Engineer: The target is a SnoaL-like domain-containing protein from Pseudomonadota: MHKIASYNQILESENMTLQLPDVVQAYFAVTNGGDAAQLASCFRSDATVSDERKTYEGTTAIEAWQQEARRAFIYQVQPLHALQGQGRLTVIAHLVGNFPGSPVQLSHVFTLEGGRIRSLEITPC

The starting binder is an antibody Fv: VH: EVQLVQSGAEVKKPGSSVKVSCKASGYTFTGYDMHWVRQAPGQGLEWIGEIYSNDGETNYNQKFKDRATLTVDKSTSTAYMELSSLRSEDTAVYYCARDLVGFFGTRVFAIWGQGTLVTVSS VL: DIQMTQSPSSVSASVGDRVTITCKASQGISNYLAWYQQKPGKSPKLLIYAANNLHSGVPSRFSDSGSGTDFTLTISSLQPEDFATYFCQQGFSSPLTFGGGTKVEIK

Structure prediction before any mutation:
């Protein structure tokens, strides 16, 4: 059995929804709510985010990254589907907003440790 | 307060090099690209290139790639632009500028240094 | 390279006038356009980014319209502090390029 979301959550085929680990669901919920201060609770203190080759290390830098993005643009992020393998969770998300190049789909590759995000890499699909 | 403070004016002879510094403060230096833009007297703005402060990766305007060298020193939060083989047409004010945000492909100059006049004359 | 063509090169106007400045890209740039204001002896200041986003602290009398190749900066009611040169800039492709500038003079 792969390290996908709970097996029981997958078994309801008629009501099948995207099944994400709790912390990843919280990440998307927090980022869509615009509260960057709550973002730190999703991450390990030494976590990294890589976005368009730029790297943000530690929760202070990660919060600043989201605060500046949300100050600059209004947008929503909708997870579409996920694939887990080799200790990584890849989530394809649909982004729509007033940023240049909207709408776009972006790959979000998570690694988790102790129920928190250790690394997140955001790249084009 | 986010600030970019540049080194002082320089007078150079043709054929020499100049290195302009740009000291950043008030933000996480390694989280942003630094751009270099110049403006000849009475002229428009010309993009020289960009450098990512975290890993030093550069992207140059082809016009300058053989003569311009962009570097950073993460320990001092300082970016540098060196221009070699100077000519009289390199006389300009040189600006450093930080981008607005780190994603969505936004290449917009939100924070500017005060400018450094480089005069190239015999 | 994407050429950015601004017009007019200069304009004289009175306080309270509506001023328009056009910027044309040599190929489509979607909404990857920014506008800057530069006063004599000063560095440029960002006014508008991503075509229609007003930068923090910029007065609402500044606006942009257009997309693709044709963009217009509008100052709805010119103020004395708006004496400056204005530049457009495309961020769509490398090298990043600027318009030639429009000097706005207050009578």
């Amino acid at each position: 059995m792969h390290k996908i979301a709970s097996y029981n959550q997958i078994l309801e085929s008629e009501n099948m929804t995207l099944q994400l680990p709790d912390v990843v669901q919280a990440y998307f919920a927090v980022t869509n709510g615009g509260d960057a201060a709550q973002l730190a609770s999703c991450f390990r203190s030494d976590a990294t985010v890589s976005d368009e080759r730029k790297t943000y290390e530690g929760t202070t830098a990660i919060e600043a990254w989201q605060q500046e993005a949300r100050r600059a643009f209004i947008y929503q992020v909708q997870p579409l589907h996920a694939l887990q393998g080799q200790g990584r969770l890849t989530v394809i998300a649909h982004l729509v907003g007033n940023f240049p190049g909207s709408p776009v789909q972006l790959s979000h590759v998570f690694t988790l440790e102790g129920g928190r995000i250790r690394s997140l890499e955001i790249t084009p699909c | 307060e986010v600030q970019l403070v540049q080194s002082g004016a320089e007078v150079k002879k043709p054929g020499s090099s100049v290195k302009v510094s740009c000291k950043a403060s008030g933000y996480t230096f390694t989280g942003y690209d630094m751009h270099w833009v110049r403006q000849a007297p009475g002229q428009g703005l010309e993009w020289i290139g960009e450098i990512y402060s975290n890993d030093g990766e550069t992207n140059y305007n082809q016009k300058f790639k053989d003569r311009a060298t962009l570097t950073v020193d993460k320990s001092t939060s300082t970016a540098y632009m060196e221009l070699s083989s100077l000519r009289s047409e390199d006389t300009a004010v040189y600006y450093c500028a930080r981008d607005l945000v780190g994603f969505f492909g936004t290449r917009v100059f939100a924070i500017w240094g005060q400018g450094t006049l480089v005069t190239v004359s015999s | 390279d994407i050429q950015m063509t601004q017009s007019p090169s200069s304009v004289s106007a009175s306080v309270g006038d509506r001023v328009t400045i056009t910027c044309k890209a040599s190929q489509g740039i979607s909404n990857y356009l920014a506008w800057y204001q530069q006063k004599p002896g000063k560095s440029p200041k960002l006014l508008i980014y991503a075509a229609n986003n007003l930068h923090s602290g910029v007065p609402s009398r500044f606006s942009d319209s257009g997309s693709g190749t044709d963009f217009t900066l509008t100052i709805s009611s010119l103020q004395p502090e708006d004496f400056a040169t204005y530049f457009c800039q495309q961020g769509f492709s490398s090298p990043l390029t600027f318009g030639g500038g429009t000097k706005v003079e207050i009578k």

Analyst: Structures and outcomes alike are computed, so each verdict rests on a prediction rather than a measurement.

Engineer: Numbering each chain sequentially, what does tyrosine in place of light Asn31 do?

Analyst: It gives a predicted loss, so the starting design remains the incumbent. Asn31, in CDR-L1, rests against target Pro100. The variant has no reliable placement, leaving the tyrosine's contacts unknown.

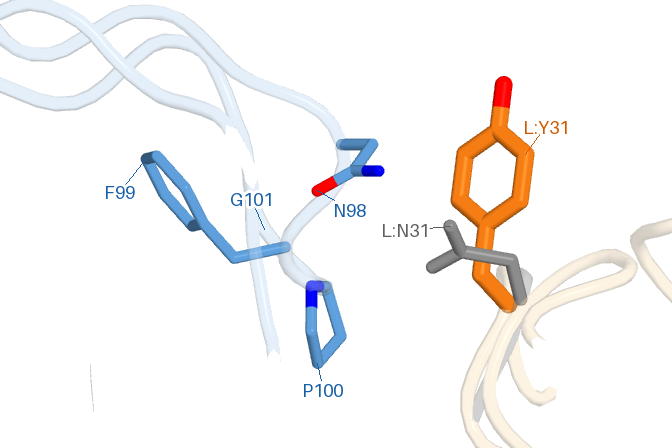
Tyrosine (orange) in place of light Asn31 (gray), overlaid on the earlier pose, with target Asn98 to Gly101 in blue. Each close-up shows one of several predicted models, with close polar atoms joined by dashes; the text goes by what most predictions agree on, which may be fewer bonds.

Engineer: And serine in place of heavy Asn54, in CDR-H2?

Analyst: The modelled interaction gets much stronger, and this becomes the incumbent. Asparagine only grazes target Thr55, whereas serine hydrogen-bonds to the backbone of target Arg53. Heavy Thr30 gains hydrogen bonds with target Thr55, although heavy Tyr52 and light Asn31 lose contacts. The smaller side chain may let the neighbouring loops settle against this strand.

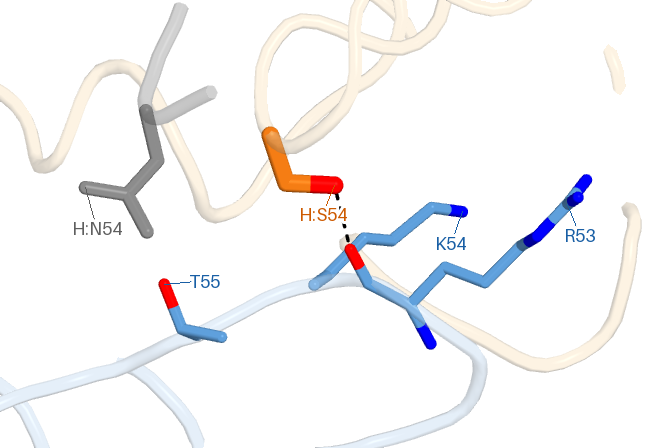
Serine in place of heavy Asn54, with target Arg53, Lys54 and Thr55.

Engineer: What about tyrosine in place of heavy Phe103, in CDR-H3?

Analyst: That is predicted to be beneficial, and it carries forward. Tyrosine keeps phenylalanine's packing against target Asp51, Trp65, Ala69 and Tyr75 and also reaches Ile122, suggesting that the added hydroxyl fills the pocket more fully. Light Asn31 also regains its contact with target Pro100.

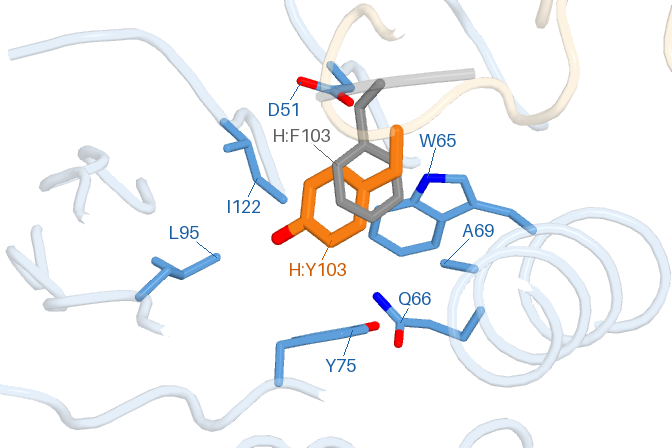
Tyrosine in place of heavy Phe103, among target Asp51, Trp65, Ala69, Tyr75 and Ile122.

Engineer: How does glutamate in place of heavy Arg98 fare?

Analyst: It brings a large predicted loss and is dropped. In the incumbent, this arginine at the base of CDR-H3 forms a salt bridge with target Glu68. Glutamate could repel that residue or disturb the loop, but the variant's pose is too uncertain to tell.

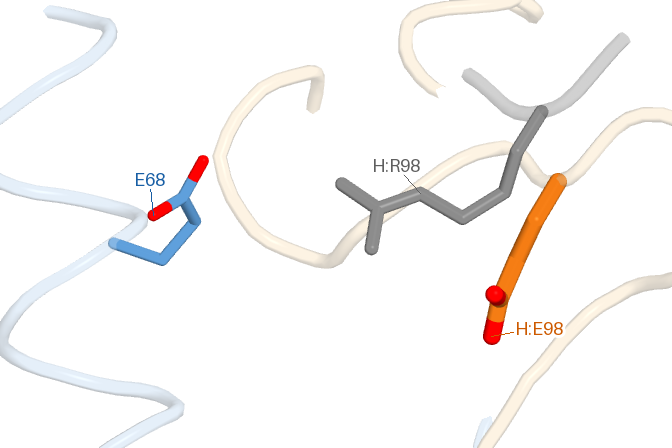
Glutamate in place of heavy Arg98, with target Glu68.

Engineer: What happens with tryptophan in place of heavy Tyr103?

Analyst: The modelled interaction gets weaker, so tyrosine stays. Tryptophan keeps target Ala69 and Tyr75 but trades Asp51, Trp65 and Ile122 for Phe73 and Phe99. Its double ring seems too broad for the space tyrosine occupies.

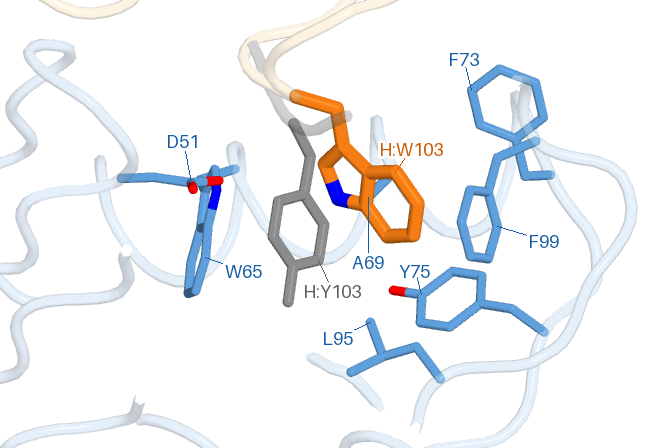
Tryptophan in place of heavy Tyr103, with target Asp51, Trp65, Phe73, Tyr75 and Phe99.

Engineer: Suppose the heavy chain takes both proline in place of Ser53 and threonine in place of Val108?

Analyst: Together they give a predicted gain and make the new incumbent. Neither position, in CDR-H2 and CDR-H3 respectively, holds a consistent target contact before or after. Heavy Ser54 switches its hydrogen bond from the backbone of target Arg53 to Thr55. An effect on loop shape is plausible, but neither mutation can be credited alone.

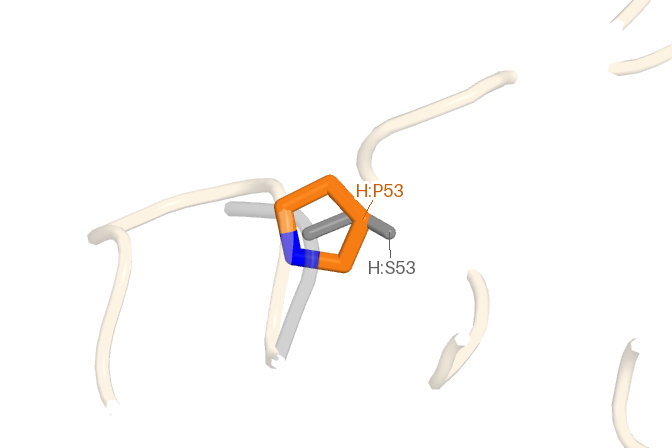
Proline in place of heavy Ser53, with no target residue near enough to draw.

Engineer: And leucine in place of heavy Arg98?

Analyst: It is predicted to be strongly deleterious, and arginine stays. The variant cannot be placed reliably. Since Arg98 only brushes target Glu68 in this incumbent, direct contact hardly explains the result. With glutamate also disfavoured, the arginine may be supporting the shape of CDR-H3.

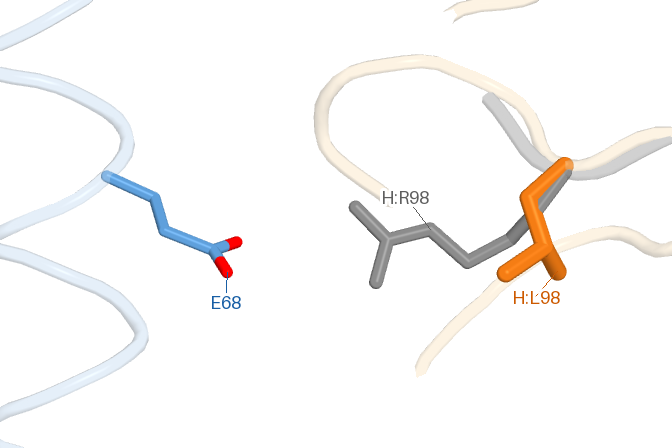
Leucine in place of heavy Arg98, overlaid on the earlier pose, with target Glu68.

Engineer: What of asparagine in place of heavy Ser54, together with methionine in place of heavy Tyr103?

Analyst: The pair is predicted to be neutral, and the incumbent stands. Asparagine keeps the hydrogen bond to target Thr55 and adds packing there. Methionine retains target Trp65 and Ala69 and picks up Gln66, but loses Asp51, Tyr75 and Ile122. Heavy Leu100 also meets target Phe73. The mutations may offset each other, or both may be tolerated in this background.

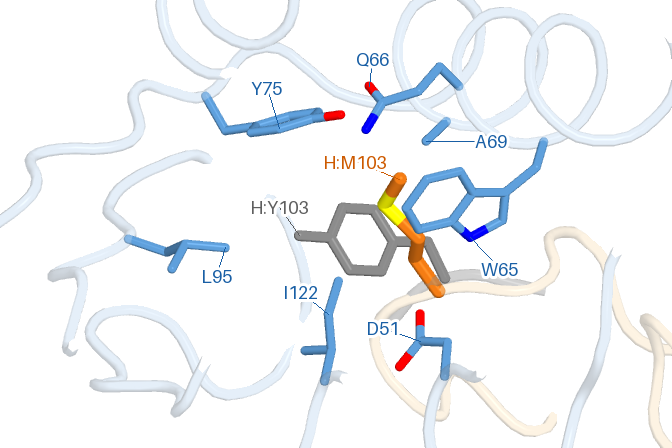
Methionine in place of heavy Tyr103, with target Trp65, Gln66, Ala69, Tyr75 and Ile122.

Engineer: What does methionine in place of heavy Gly102 do?

Analyst: The modelled interaction gets much weaker, so glycine is kept. This CDR-H3 residue hydrogen-bonds through its backbone to target Lys54. No dependable pose emerges with methionine; perhaps there is no room for its side chain, or the loop needs glycine's flexibility.

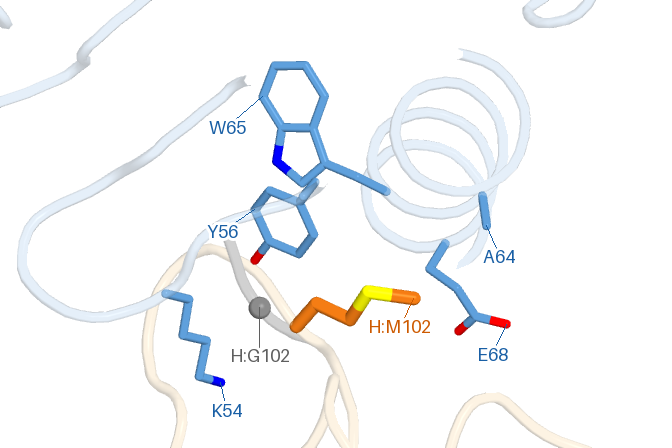
Methionine in place of heavy Gly102, with target Lys54, Tyr56, Trp65 and Glu68.

Engineer: How does tyrosine in place of light Asn31 fare on the present incumbent?

Analyst: Again there is a predicted loss, and asparagine stays. It sits against target Pro100, which tyrosine only skims, so the larger ring apparently fits this loop less well. Heavy Ser54 also moves its hydrogen bond from target Thr55 back to the Arg53 backbone.

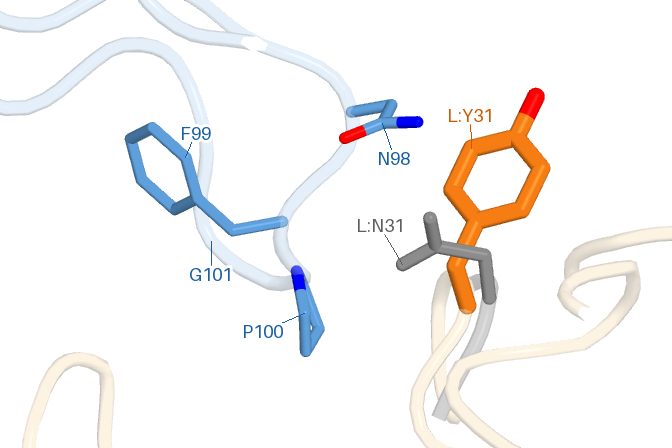
Tyrosine in place of light Asn31, with target Asn98, Phe99, Pro100 and Gly101.

Engineer: And tryptophan in place of heavy Phe104?

Analyst: A large predicted loss leaves the incumbent unchanged. Phe104, in CDR-H3, nestles among target Phe73, Tyr75, Leu95 and Phe99. That hydrophobic pocket may be too tight for tryptophan, though the variant gives no trustworthy structure to confirm it.

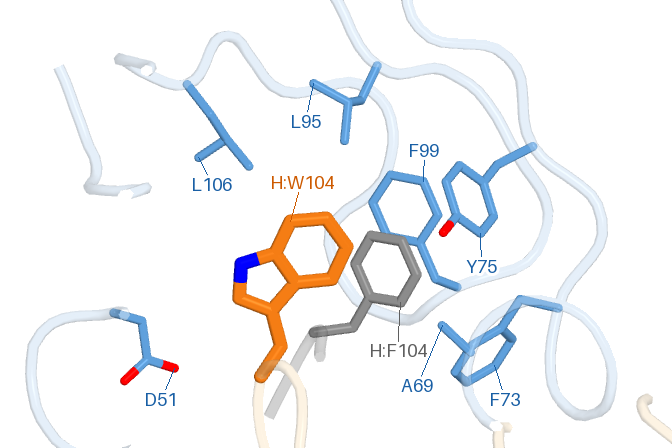
Tryptophan in place of heavy Phe104, with target Phe73, Tyr75, Leu95 and Phe99.

Engineer: What about leucine in place of heavy Tyr32, in CDR-H1?

Analyst: The modelled interaction is about unchanged, and the mutation is not adopted. Leucine still lies against target Glu68 without tyrosine's hydrogen bond, so that bond looks dispensable. Other changes may compensate: heavy Asp33 gains a salt bridge and heavy Tyr52 gains packing with target Lys54, while heavy Thr28 and Thr30 lose contacts.

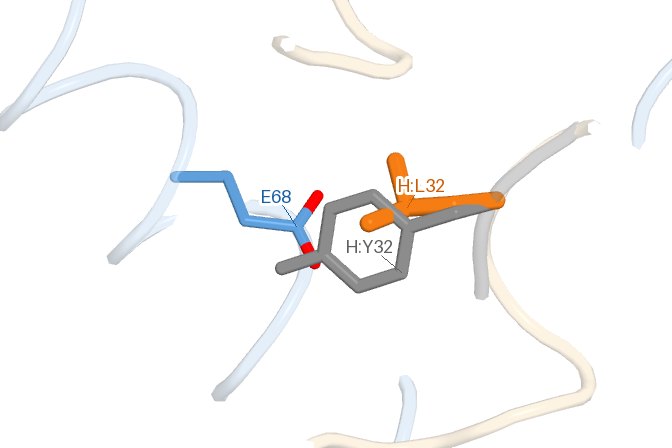
Leucine in place of heavy Tyr32, with target Glu68 and the old binder overlaid on the new pose.

Engineer: What comes of isoleucine in place of heavy Tyr103 plus serine in place of heavy Phe104?

Analyst: The combination is predicted to be strongly deleterious and is set aside. It removes both rings that pack around target Tyr75, and the new contacts cannot be assigned with confidence. Lost hydrophobic packing is a likely cause, but each mutation's share is unknown.

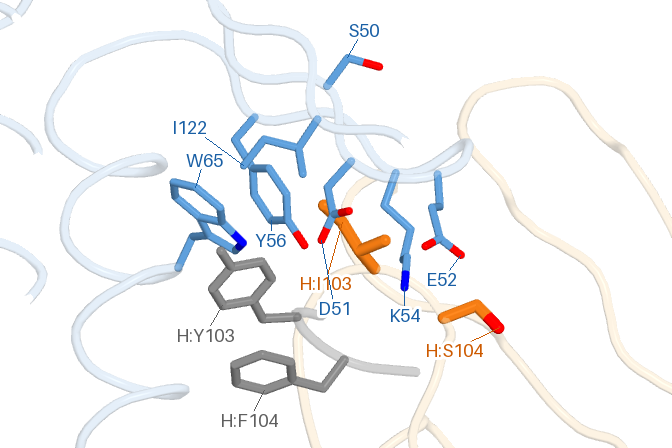
Isoleucine and serine in place of heavy Tyr103 and Phe104, overlaid on the earlier pose, with target Asp51, Trp65 and Ile122.

Engineer: And tryptophan in place of light Tyr49, in the framework?

Analyst: That is a large predicted loss, so tyrosine remains. It packs against target Ala72 and Phe73 and hydrogen-bonds to the Ala72 backbone. Tryptophan loses that bond and lies against target Phe73 and Asn98. The binder shifts, gaining some contacts but breaking those of heavy Thr30 with the target Thr55 backbone. The bulkier ring probably unsettles the wider interface.

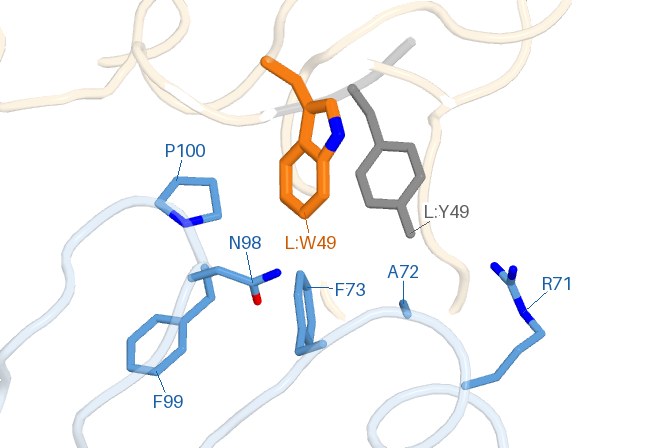
Tryptophan in place of light Tyr49, with target Ala72, Phe73 and Asn98.

Engineer: Which design ranks highest overall?

Analyst: The incumbent carrying heavy Pro53, Ser54, Tyr103 and Thr108, a large predicted gain over the start with a confidently modelled interface: VH: EVQLVQSGAEVKKPGSSVKVSCKASGYTFTGYDMHWVRQAPGQGLEWIGEIYPSDGETNYNQKFKDRATLTVDKSTSTAYMELSSLRSEDTAVYYCARDLVGYFGTRTFAIWGQGTLVTVSS VL: DIQMTQSPSSVSASVGDRVTITCKASQGISNYLAWYQQKPGKSPKLLIYAANNLHSGVPSRFSDSGSGTDFTLTISSLQPEDFATYFCQQGFSSPLTFGGGTKVEIK

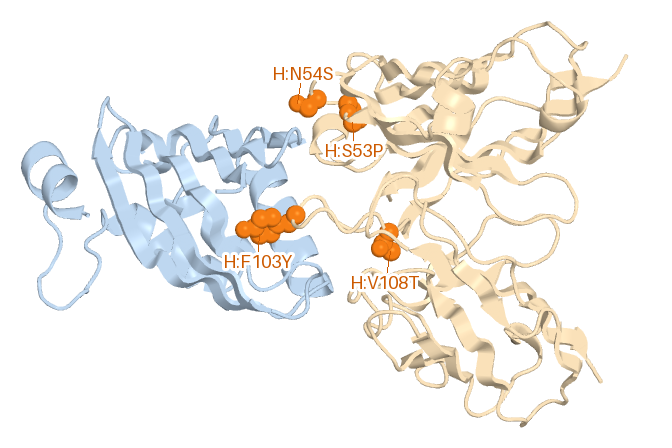
The final complex, with the target pale blue, the binder pale orange and side chains that differ from the start as orange spheres.

Engineer: What does this target want from a binder?

Analyst: The predictions favour single aromatic rings in CDR-H3: tyrosine at heavy 103, reaching target Trp65 and Ile122, and phenylalanine at heavy 104, among target Phe73, Tyr75, Leu95 and Phe99. They also favour keeping heavy Gly102 and Arg98, possibly for loop shape.

Around that core, small polar side chains at heavy 30 and 54 hydrogen-bond to target Thr55, and heavy Asp55 pairs with target Arg53. Light Tyr49 holds the target Ala72 backbone, while light Asn31 and Tyr32 lie against target Pro100. Heavy Pro53 and Thr108 are favoured as a pair.

There is some latitude for leucine at heavy 32, and for heavy Asn54 combined with Met103. The predictions argue against replacing both CDR-H3 rings with smaller residues, and against extra bulk: tryptophan at heavy 103, heavy 104 or light 49, methionine at heavy 102, and tyrosine at light 31.